Client: The target is a DUF4404 family protein from Chloroflexota, possibly just one domain of it: MNTPEFQTLLEQLRHELESADSIDDKGRELLQALDADIHALLERSEQASLSSTLSRLDAAIVHFEVEHPRLTAALSQLFASLSNAGI

My starting nanobody, numbered sequentially along the chain, is: QVQLVESGGGLVQAGGSLTLSCVASGRTLFIAIMGWFRQAPGKEREFVAAISWSSGSTNYADSVKGRFTISRDDAKNTVYLQMNSLKPEETAVYYCAAIGLFGRSGSLEDADYWGQGTQVTVSS

In silico complex, binder last:
């Protein structure tokens, strides 16, 4: 799950996030929760849940798709990567 | 793209207290972890304290536990370090550090952003 390809997708997501200037409070909360889920998955902690992480990714994609298409694309690539790896 | 600016350093007598501030600016939208390191002359930089932005969880070096408190103001992208019962060996340059969301490491030693430091001098 923590492959060079996955790390590349995380770097792309980080890049798009740093380029975004106007993310609302709900979007920020979704991304903070997603970050925690991804770190839990990478550390294989008991708090980790692939299905929870995919649900948060989907919620974030829906939240950002209109006003942040590049961020949405990065989130969608992560979603596809995690879906293919686990399920 | 992110600047960290420390303030609040200075001269204080042993047993005294001091509060450091670190303000993040620029493209700061999603700091995940912020914290403090310090470096005395001729020594390696050492971890002092960190706080997770999402959970509020704190972590301290054993040498400062019970005397230092890290806190945050997420509306201002600011972290504070309250230092009590200061000892002369805590004389150092104190550096603020930050990791952004989805960073390469969860370890603050590999932080994405570093401040230029603020001098703390604790006299006998």
């Amino acid at each position: 799950m923590n492959t060079p390809e996955f790390q590349t997708l995380l770097e792309q997501l980080r890049h798009e996030l740093e380029s975004a200037d106007s993310i609302d409070d709900k979007g920020r909360e979704l991304l903070q929760a997603l970050d925690a889920d991804i770190h839990a998955l990478l550390e294989r902690s008991e708090q980790a849940s692939l299905s929870s992480t995919l649900s948060r990714l989907d919620a974030a994609i829906v939240h950002f798709e209109v006003e942040h298409p590049r961020l949405t694309a990065a989130l969608s690539q992560l979603f596809a990567s995690l879906s293919n790896a686990g399920i | 793209q992110v600047q960290l600016v420390e303030s609040g350093g200075g001269l204080v007598q042993a047993g005294g207290s001091l509060t450091l501030s670190c303000v993040a600016s620029g493209r700061t939208l999603f700091i995940a972890i912020m914290g403090w390191f310090r470096q005395a002359p001729g020594k390696e930089r050492e971890f002092v304290a960190a706080i997770s932005w999402s959970s509020g969880s704190t972590n301290y070096a054993d040498s400062v536990k019970g005397r230092f408190t890290i806190s945050r103001d997420d509306a201002k992208n600011t972290v504070y370090l309250q230092m009590n019962s200061l000892k002369p060996e805590e004389t150092a340059v104190y550096y603020c550090a930050a990791i952004g969301l989805f960073g390469r490491s969860g370890s603050l030693e590999d932080a994405d952003y570093w401040g230029q430091g603020t001098q703390v001098t604790v006299s006998s």

Where do they meet?

Consultant: On a helical face of the target, beside its loop from A20 to I23. The binder's L101 and F102, in CDR3, lie on a hydrophobic patch around target L17 and L31. Binder R104 and D112 form salt bridges with target E11 and R14, respectively, while CDR1 reaches L17 and E18. All structures and outcomes here are computed predictions of the interface, not measurements.

Client: Binder F30 rests on target L17, and G106 grazes H39. True or false: F30L with G106R weakens predicted binding.

Consultant: False, it is predicted to strengthen, and this becomes the parent sequence. L30 keeps the L17 contact, while R106 lies against H39 and forms a salt bridge with target D35. That charge pair may help, but the two mutations can't be separated.

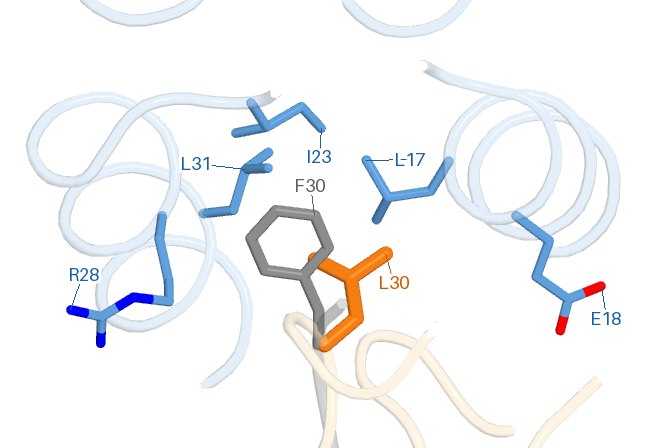
F30L near target L17 and E18, with the old side chain gray, the new one orange and target residues blue. Throughout, dashed lines are the polar contacts of just the one model drawn; the text counts only contacts that most of the models share.

Client: Binder L29 touches target I23, and F102 sits among L13, L17, L31, L34 and I38. Judge the L29F, F102N design: does predicted binding drop?

Consultant: Yes, steeply, and no reliable pose emerges. I suspect the small, polar asparagine cannot fill that hydrophobic patch, though L29F may contribute.

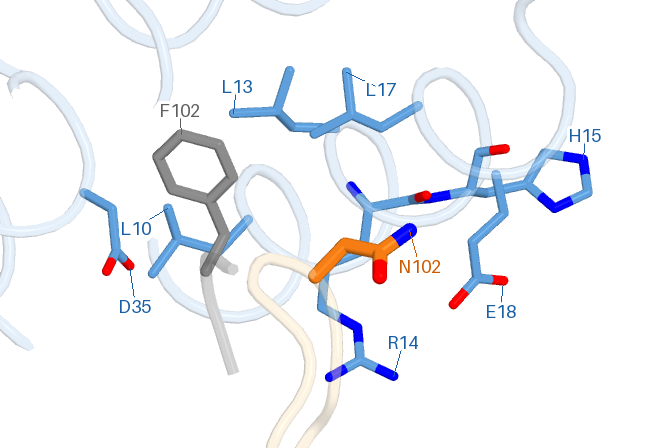
F102N overlaid on the parent's pose, near target L13, R14, L17 and D35.

Client: Binder R106 pairs with target D35 and leans on H39. Could R106W boost affinity?

Consultant: No, predicted binding stays level, so R106 remains. Tryptophan hydrogen-bonds to D35 and lies against D35, H39 and L42, while binder L29 loses I23. Broader packing may offset the missing salt bridge.

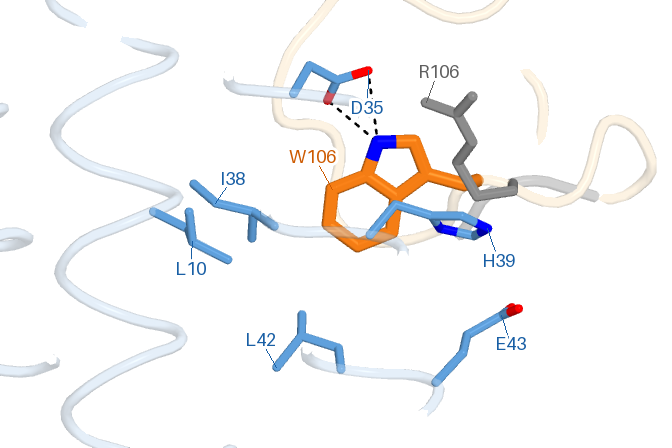
R106W beside target D35, H39 and L42.

Client: Back to L29, in CDR1, against target I23. Gain, loss or no change from L29W?

Consultant: A predicted gain, which carries forward. W29 spreads over the target's A20 to I23 loop and R28, and hydrogen-bonds to the L17 backbone. The indole offers both a broad surface and an NH donor, which probably suits this loop. Binder I31 and W53 also pick up target Q32, and N77 reaches R28.

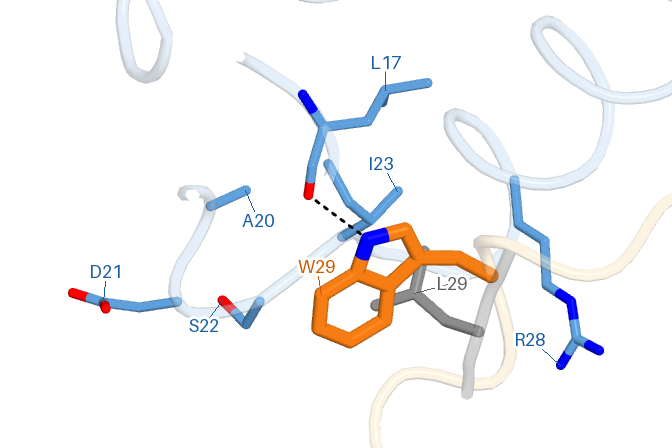
L29W beside target L17, the A20 to I23 loop and R28.

Client: Would W53Q, replacing that CDR2 ring against target Q32, help or hurt?

Consultant: Neither, in the prediction, so the parent sequence stands. Q53 only brushes Q32, suggesting that the ring's contact contributes little.

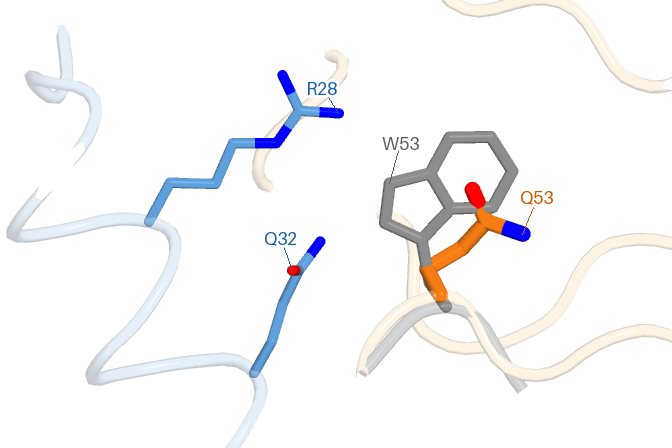
W53Q near target R28 and Q32.

Client: Binder F102 covers the hydrophobic patch, and its backbone hydrogen-bonds to target R14 and D35. True or false: F102V makes a weaker binder.

Consultant: True, it is predicted to be much weaker. Valine keeps only a contact with L10 and the backbone bond to D35, and binder R104 slips off Q7. Being hydrophobic is apparently not enough, as the side chain also needs reach.

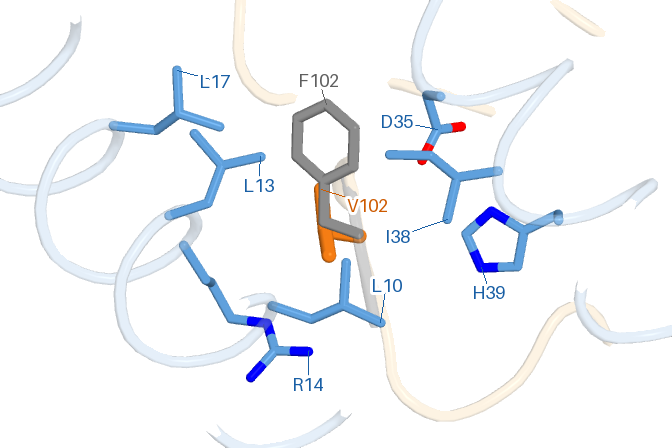
F102V among target L10, L13, L17, D35 and I38.

Client: Binder W53 and S54 both rest on target Q32. Judge W53L with S54G: does binding drop?

Consultant: No, it is predicted to climb, and both join the parent sequence. L53 holds Q32, while G54 skims Q32, A33 and A36. Binder L101 gains contact with L31, though N77 loses its bond to R28. Less bulk may let CDR2 settle against the helix, but neither mutation can take the credit alone.

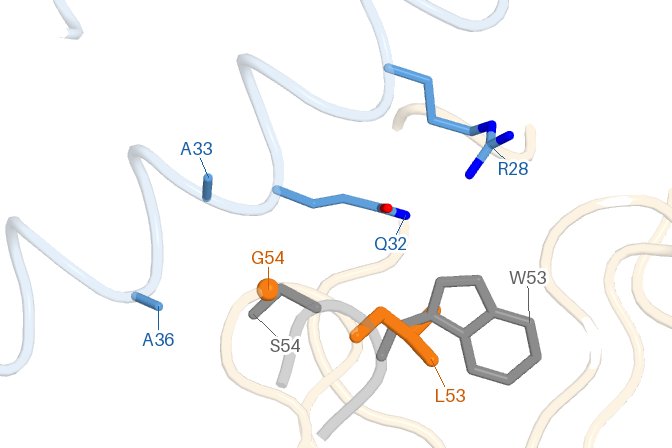
W53L and S54G near target Q32, A33 and A36.

Client: In CDR1, L30 contacts target L17 and E18, and A32 hardly reaches D35. Could L30I with A32L boost affinity?

Consultant: No, it likely reduces it sharply. I30 keeps only L17, and L32 still just grazes D35. Binder W29 loses its hydrogen bond to L17 and its contacts with A20 and D21. The changes may displace CDR1, and new contacts from binder D112 to R14 and Y113 to E18 don't compensate.

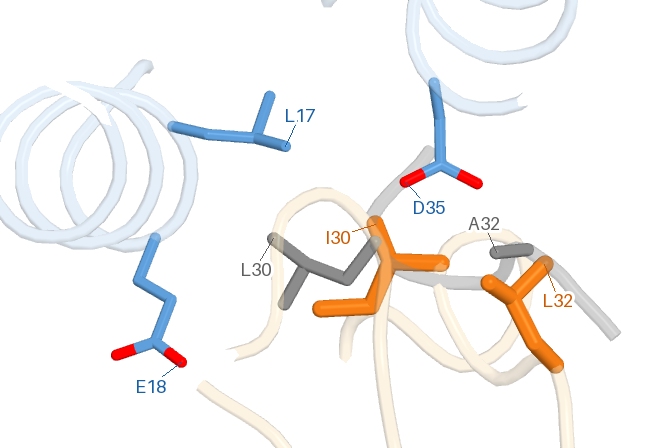
L30I and A32L near target L17, E18 and D35.

Client: Binder L101 touches target L17, L31, Q32 and D35, while R106 engages D35 and H39. Gain, loss or no change from L101F with R106I?

Consultant: A large predicted loss. F101 touches the same residues, but I106 keeps only its packing on H39. Binder W29 loses its bond to L17, and I31 and L53 lose Q32. The larger ring may crowd its neighbors, or the missing polar partner for D35 may matter.

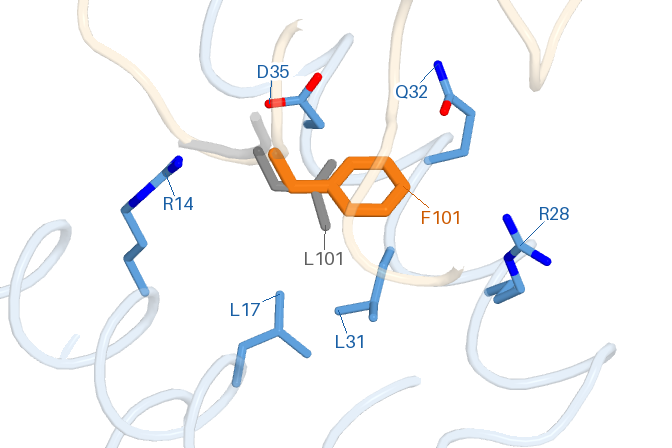
L101F near target L17, L31, Q32 and D35.

Client: Would L30I alone help or hurt, given the leucine's contacts with target L17 and E18?

Consultant: It is predicted to hurt, though less than when paired with A32L. I30 keeps both contacts, while binder L53 loses Q32. The local contacts don't explain the drop, but branching next to the backbone might shift the loop.

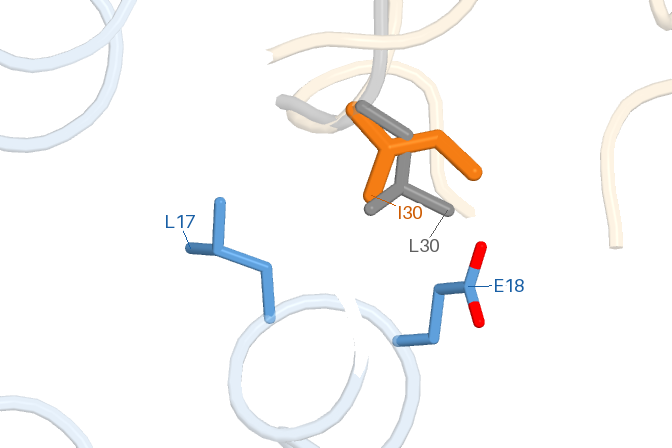
L30I beside target L17 and E18.

Client: Binder W29 covers the target loop, A32 grazes D35, and R104 touches Q7 and pairs with E11. True or false: W29Q, A32H and R104H together weaken binding.

Consultant: True, the predicted fall is large, with no dependable pose. Losing the indole is a plausible cause, but any of the three could contribute.

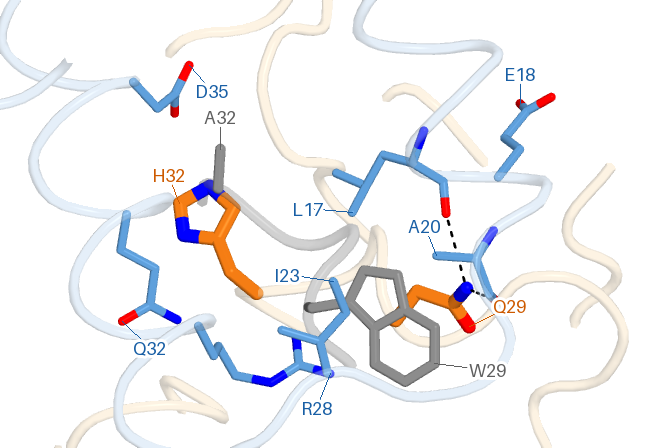
W29Q and A32H near target L17, I23, R28 and D35.

Client: Binder G54 skims target Q32, A33 and A36, and the G103 backbone hydrogen-bonds to H39. Judge G54A with G103D: does binding drop?

Consultant: Yes, it drops in the model. A54 settles on Q32 as L53 loses it, and D103 gives up the hydrogen bond, only brushing R14 and H39. Binder R27 gains a salt bridge with D21, and T28 and N77 bond to R28, without making up the difference. Either glycine may allow a close approach that a side chain spoils.

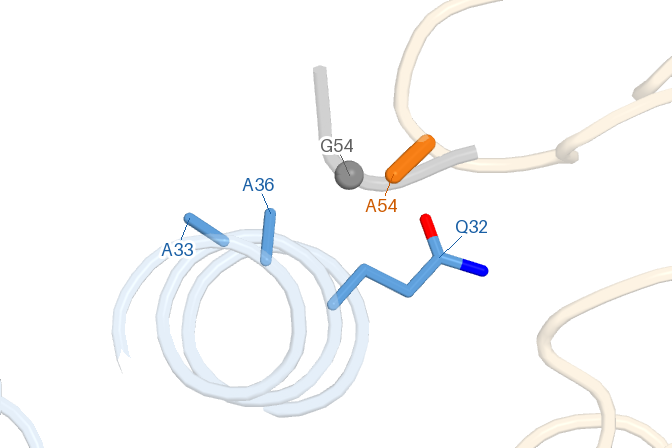
G54A near target Q32, A33 and A36.

Client: Binder R27 hydrogen-bonds to the target's A20 backbone, and F102 fills the hydrophobic patch. Could R27Y with F102Y boost affinity?

Consultant: No, it likely falls a long way, and the pose becomes uncertain. Tyrosine's hydroxyl may be unwelcome among the leucines, although R27Y could also be responsible.

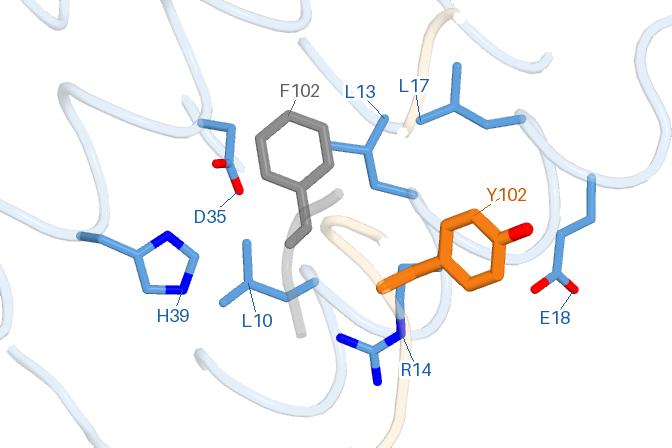
F102Y overlaid on the parent's pose, near target L10, L13, L17 and D35.

Client: Binder R104 lies on target Q7 and pairs with E11. Gain, loss or no change from R104Q?

Consultant: No real predicted change, so R104 stays. Glutamine hardly reaches either residue, which suggests the salt bridge adds little. Exposed charge pairs often gain little over contact with water.

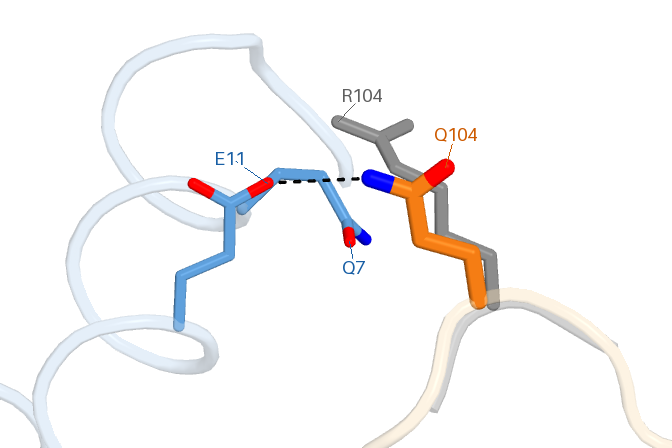
R104Q near target Q7 and E11.

Client: Binder W29 spans the target loop and R28, and bonds to the L17 backbone. Would W29S help or hurt?

Consultant: Hurt, by the prediction. Serine keeps only R28. Binder R27 takes up a bond to the L17 backbone, but L30 loses E18, L53 loses Q32 and F102 loses R14. The large ring probably steadies the wider interface.

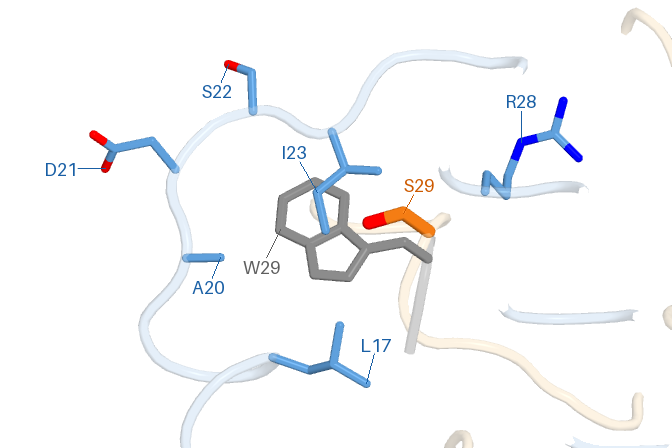
W29S beside target L17, the A20 to I23 loop and R28.

Client: Binder L101 touches target L17, L31, Q32 and D35, R106 engages D35 and H39, and Y113 has no lasting contact. True or false: L101A, R106K and Y113I together weaken binding.

Consultant: False, predicted binding strengthens, and all three enter the parent sequence. A101 touches only D35, K106 keeps the salt bridge and the packing on H39, and I113 still has no steady partner. The binder's T28 backbone gains a hydrogen bond to Q32. A smaller residue at 101 may make room for CDR1, but no single mutation can be credited.

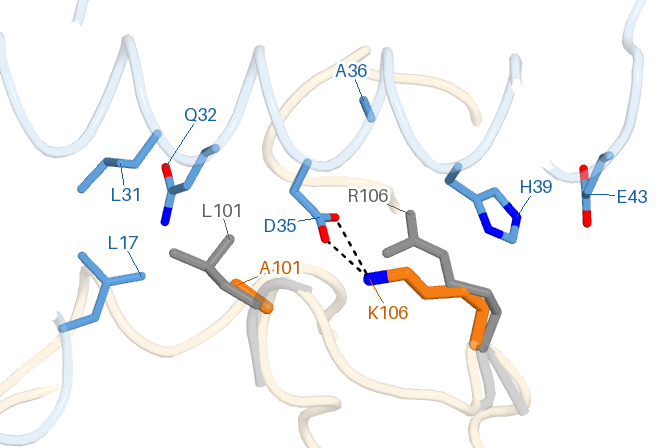
L101A and R106K near target L31, Q32, D35 and H39.

Client: Binder W29 holds target L17, the loop and R28, while L53 rests on Q32. Judge W29F with L53I: does binding drop?

Consultant: Yes, the predicted drop is steep. F29 keeps L17, I23 and R28, but loses A20, D21, S22 and the hydrogen bond. I53 still touches Q32, while binder T28 loses it. Phenylalanine's smaller ring and missing NH are a likely reason, though L53I may share the blame.

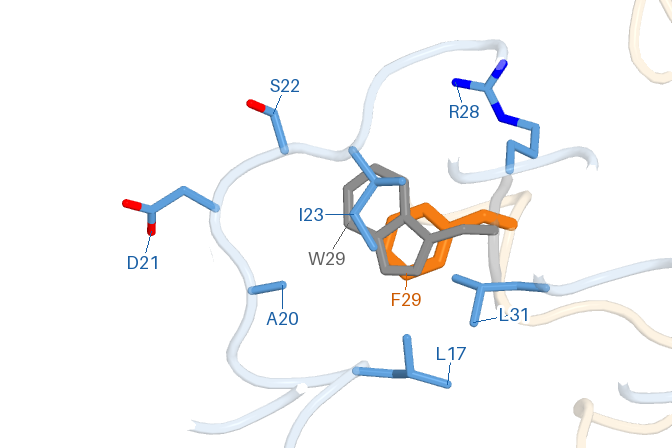
W29F beside target L17, the A20 to I23 loop and R28.

Client: Binder R27 bonds to the backbones of target E18 and A20. F102 fills the patch, with backbone bonds to R14 and D35. Could R27H with F102P boost affinity?

Consultant: No, it likely reduces it greatly, leaving no trustworthy pose. Proline lacks both the aromatic ring and a backbone NH, and histidine is shorter than arginine, so either could matter.

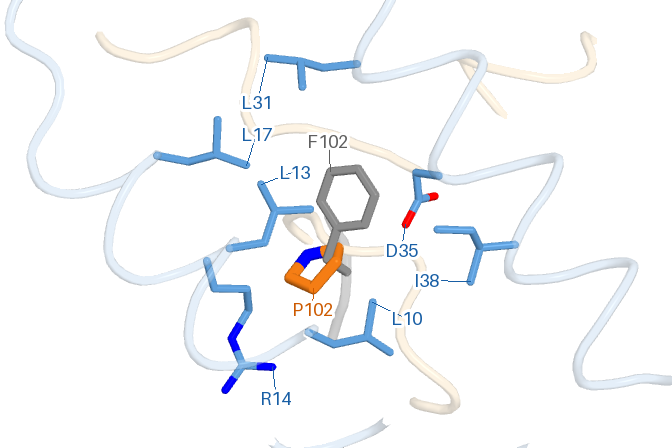
F102P overlaid on the parent's pose, near target L13, L17, L31, D35 and I38.

Client: Which design comes out best, and what does this target want?

Consultant: The best carries L29W, F30L, W53L, S54G, L101A, R106K and Y113I. It is predicted to bind far better than the start, with a confidently modelled interface: QVQLVESGGGLVQAGGSLTLSCVASGRTWLIAIMGWFRQAPGKEREFVAAISLGSGSTNYADSVKGRFTISRDDAKNTVYLQMNSLKPEETAVYYCAAIGAFGRSKSLEDADIWGQGTQVTVSS

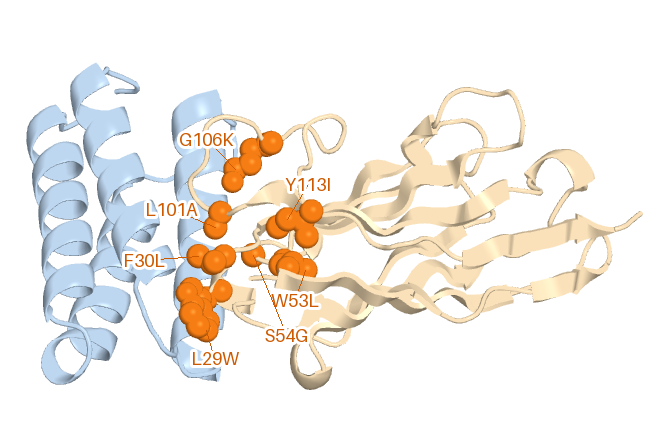
The final complex, with the target pale blue, the binder pale orange and side chains changed from the start as orange spheres.

Consultant: The predictions favor two aromatic anchors on the binder. Phenylalanine at 102 fills the patch formed by target L13, L17, L31, L34 and I38. Tryptophan at 29 covers the target's A20 to I23 loop and hydrogen-bonds to the L17 backbone. Every design replacing either one does worse, though only F102V and W29S show this in isolation.

Around the anchors, the predictions favor leucine over isoleucine at binder position 30, and a side chain at 106 that can bond to target D35, such as lysine, arginine or tryptophan. Positions 53 and 104 tolerate glutamine. On the less certain evidence of combined mutations, keep R27 and avoid adding bulk at binder positions 32, 54, 101 and 103.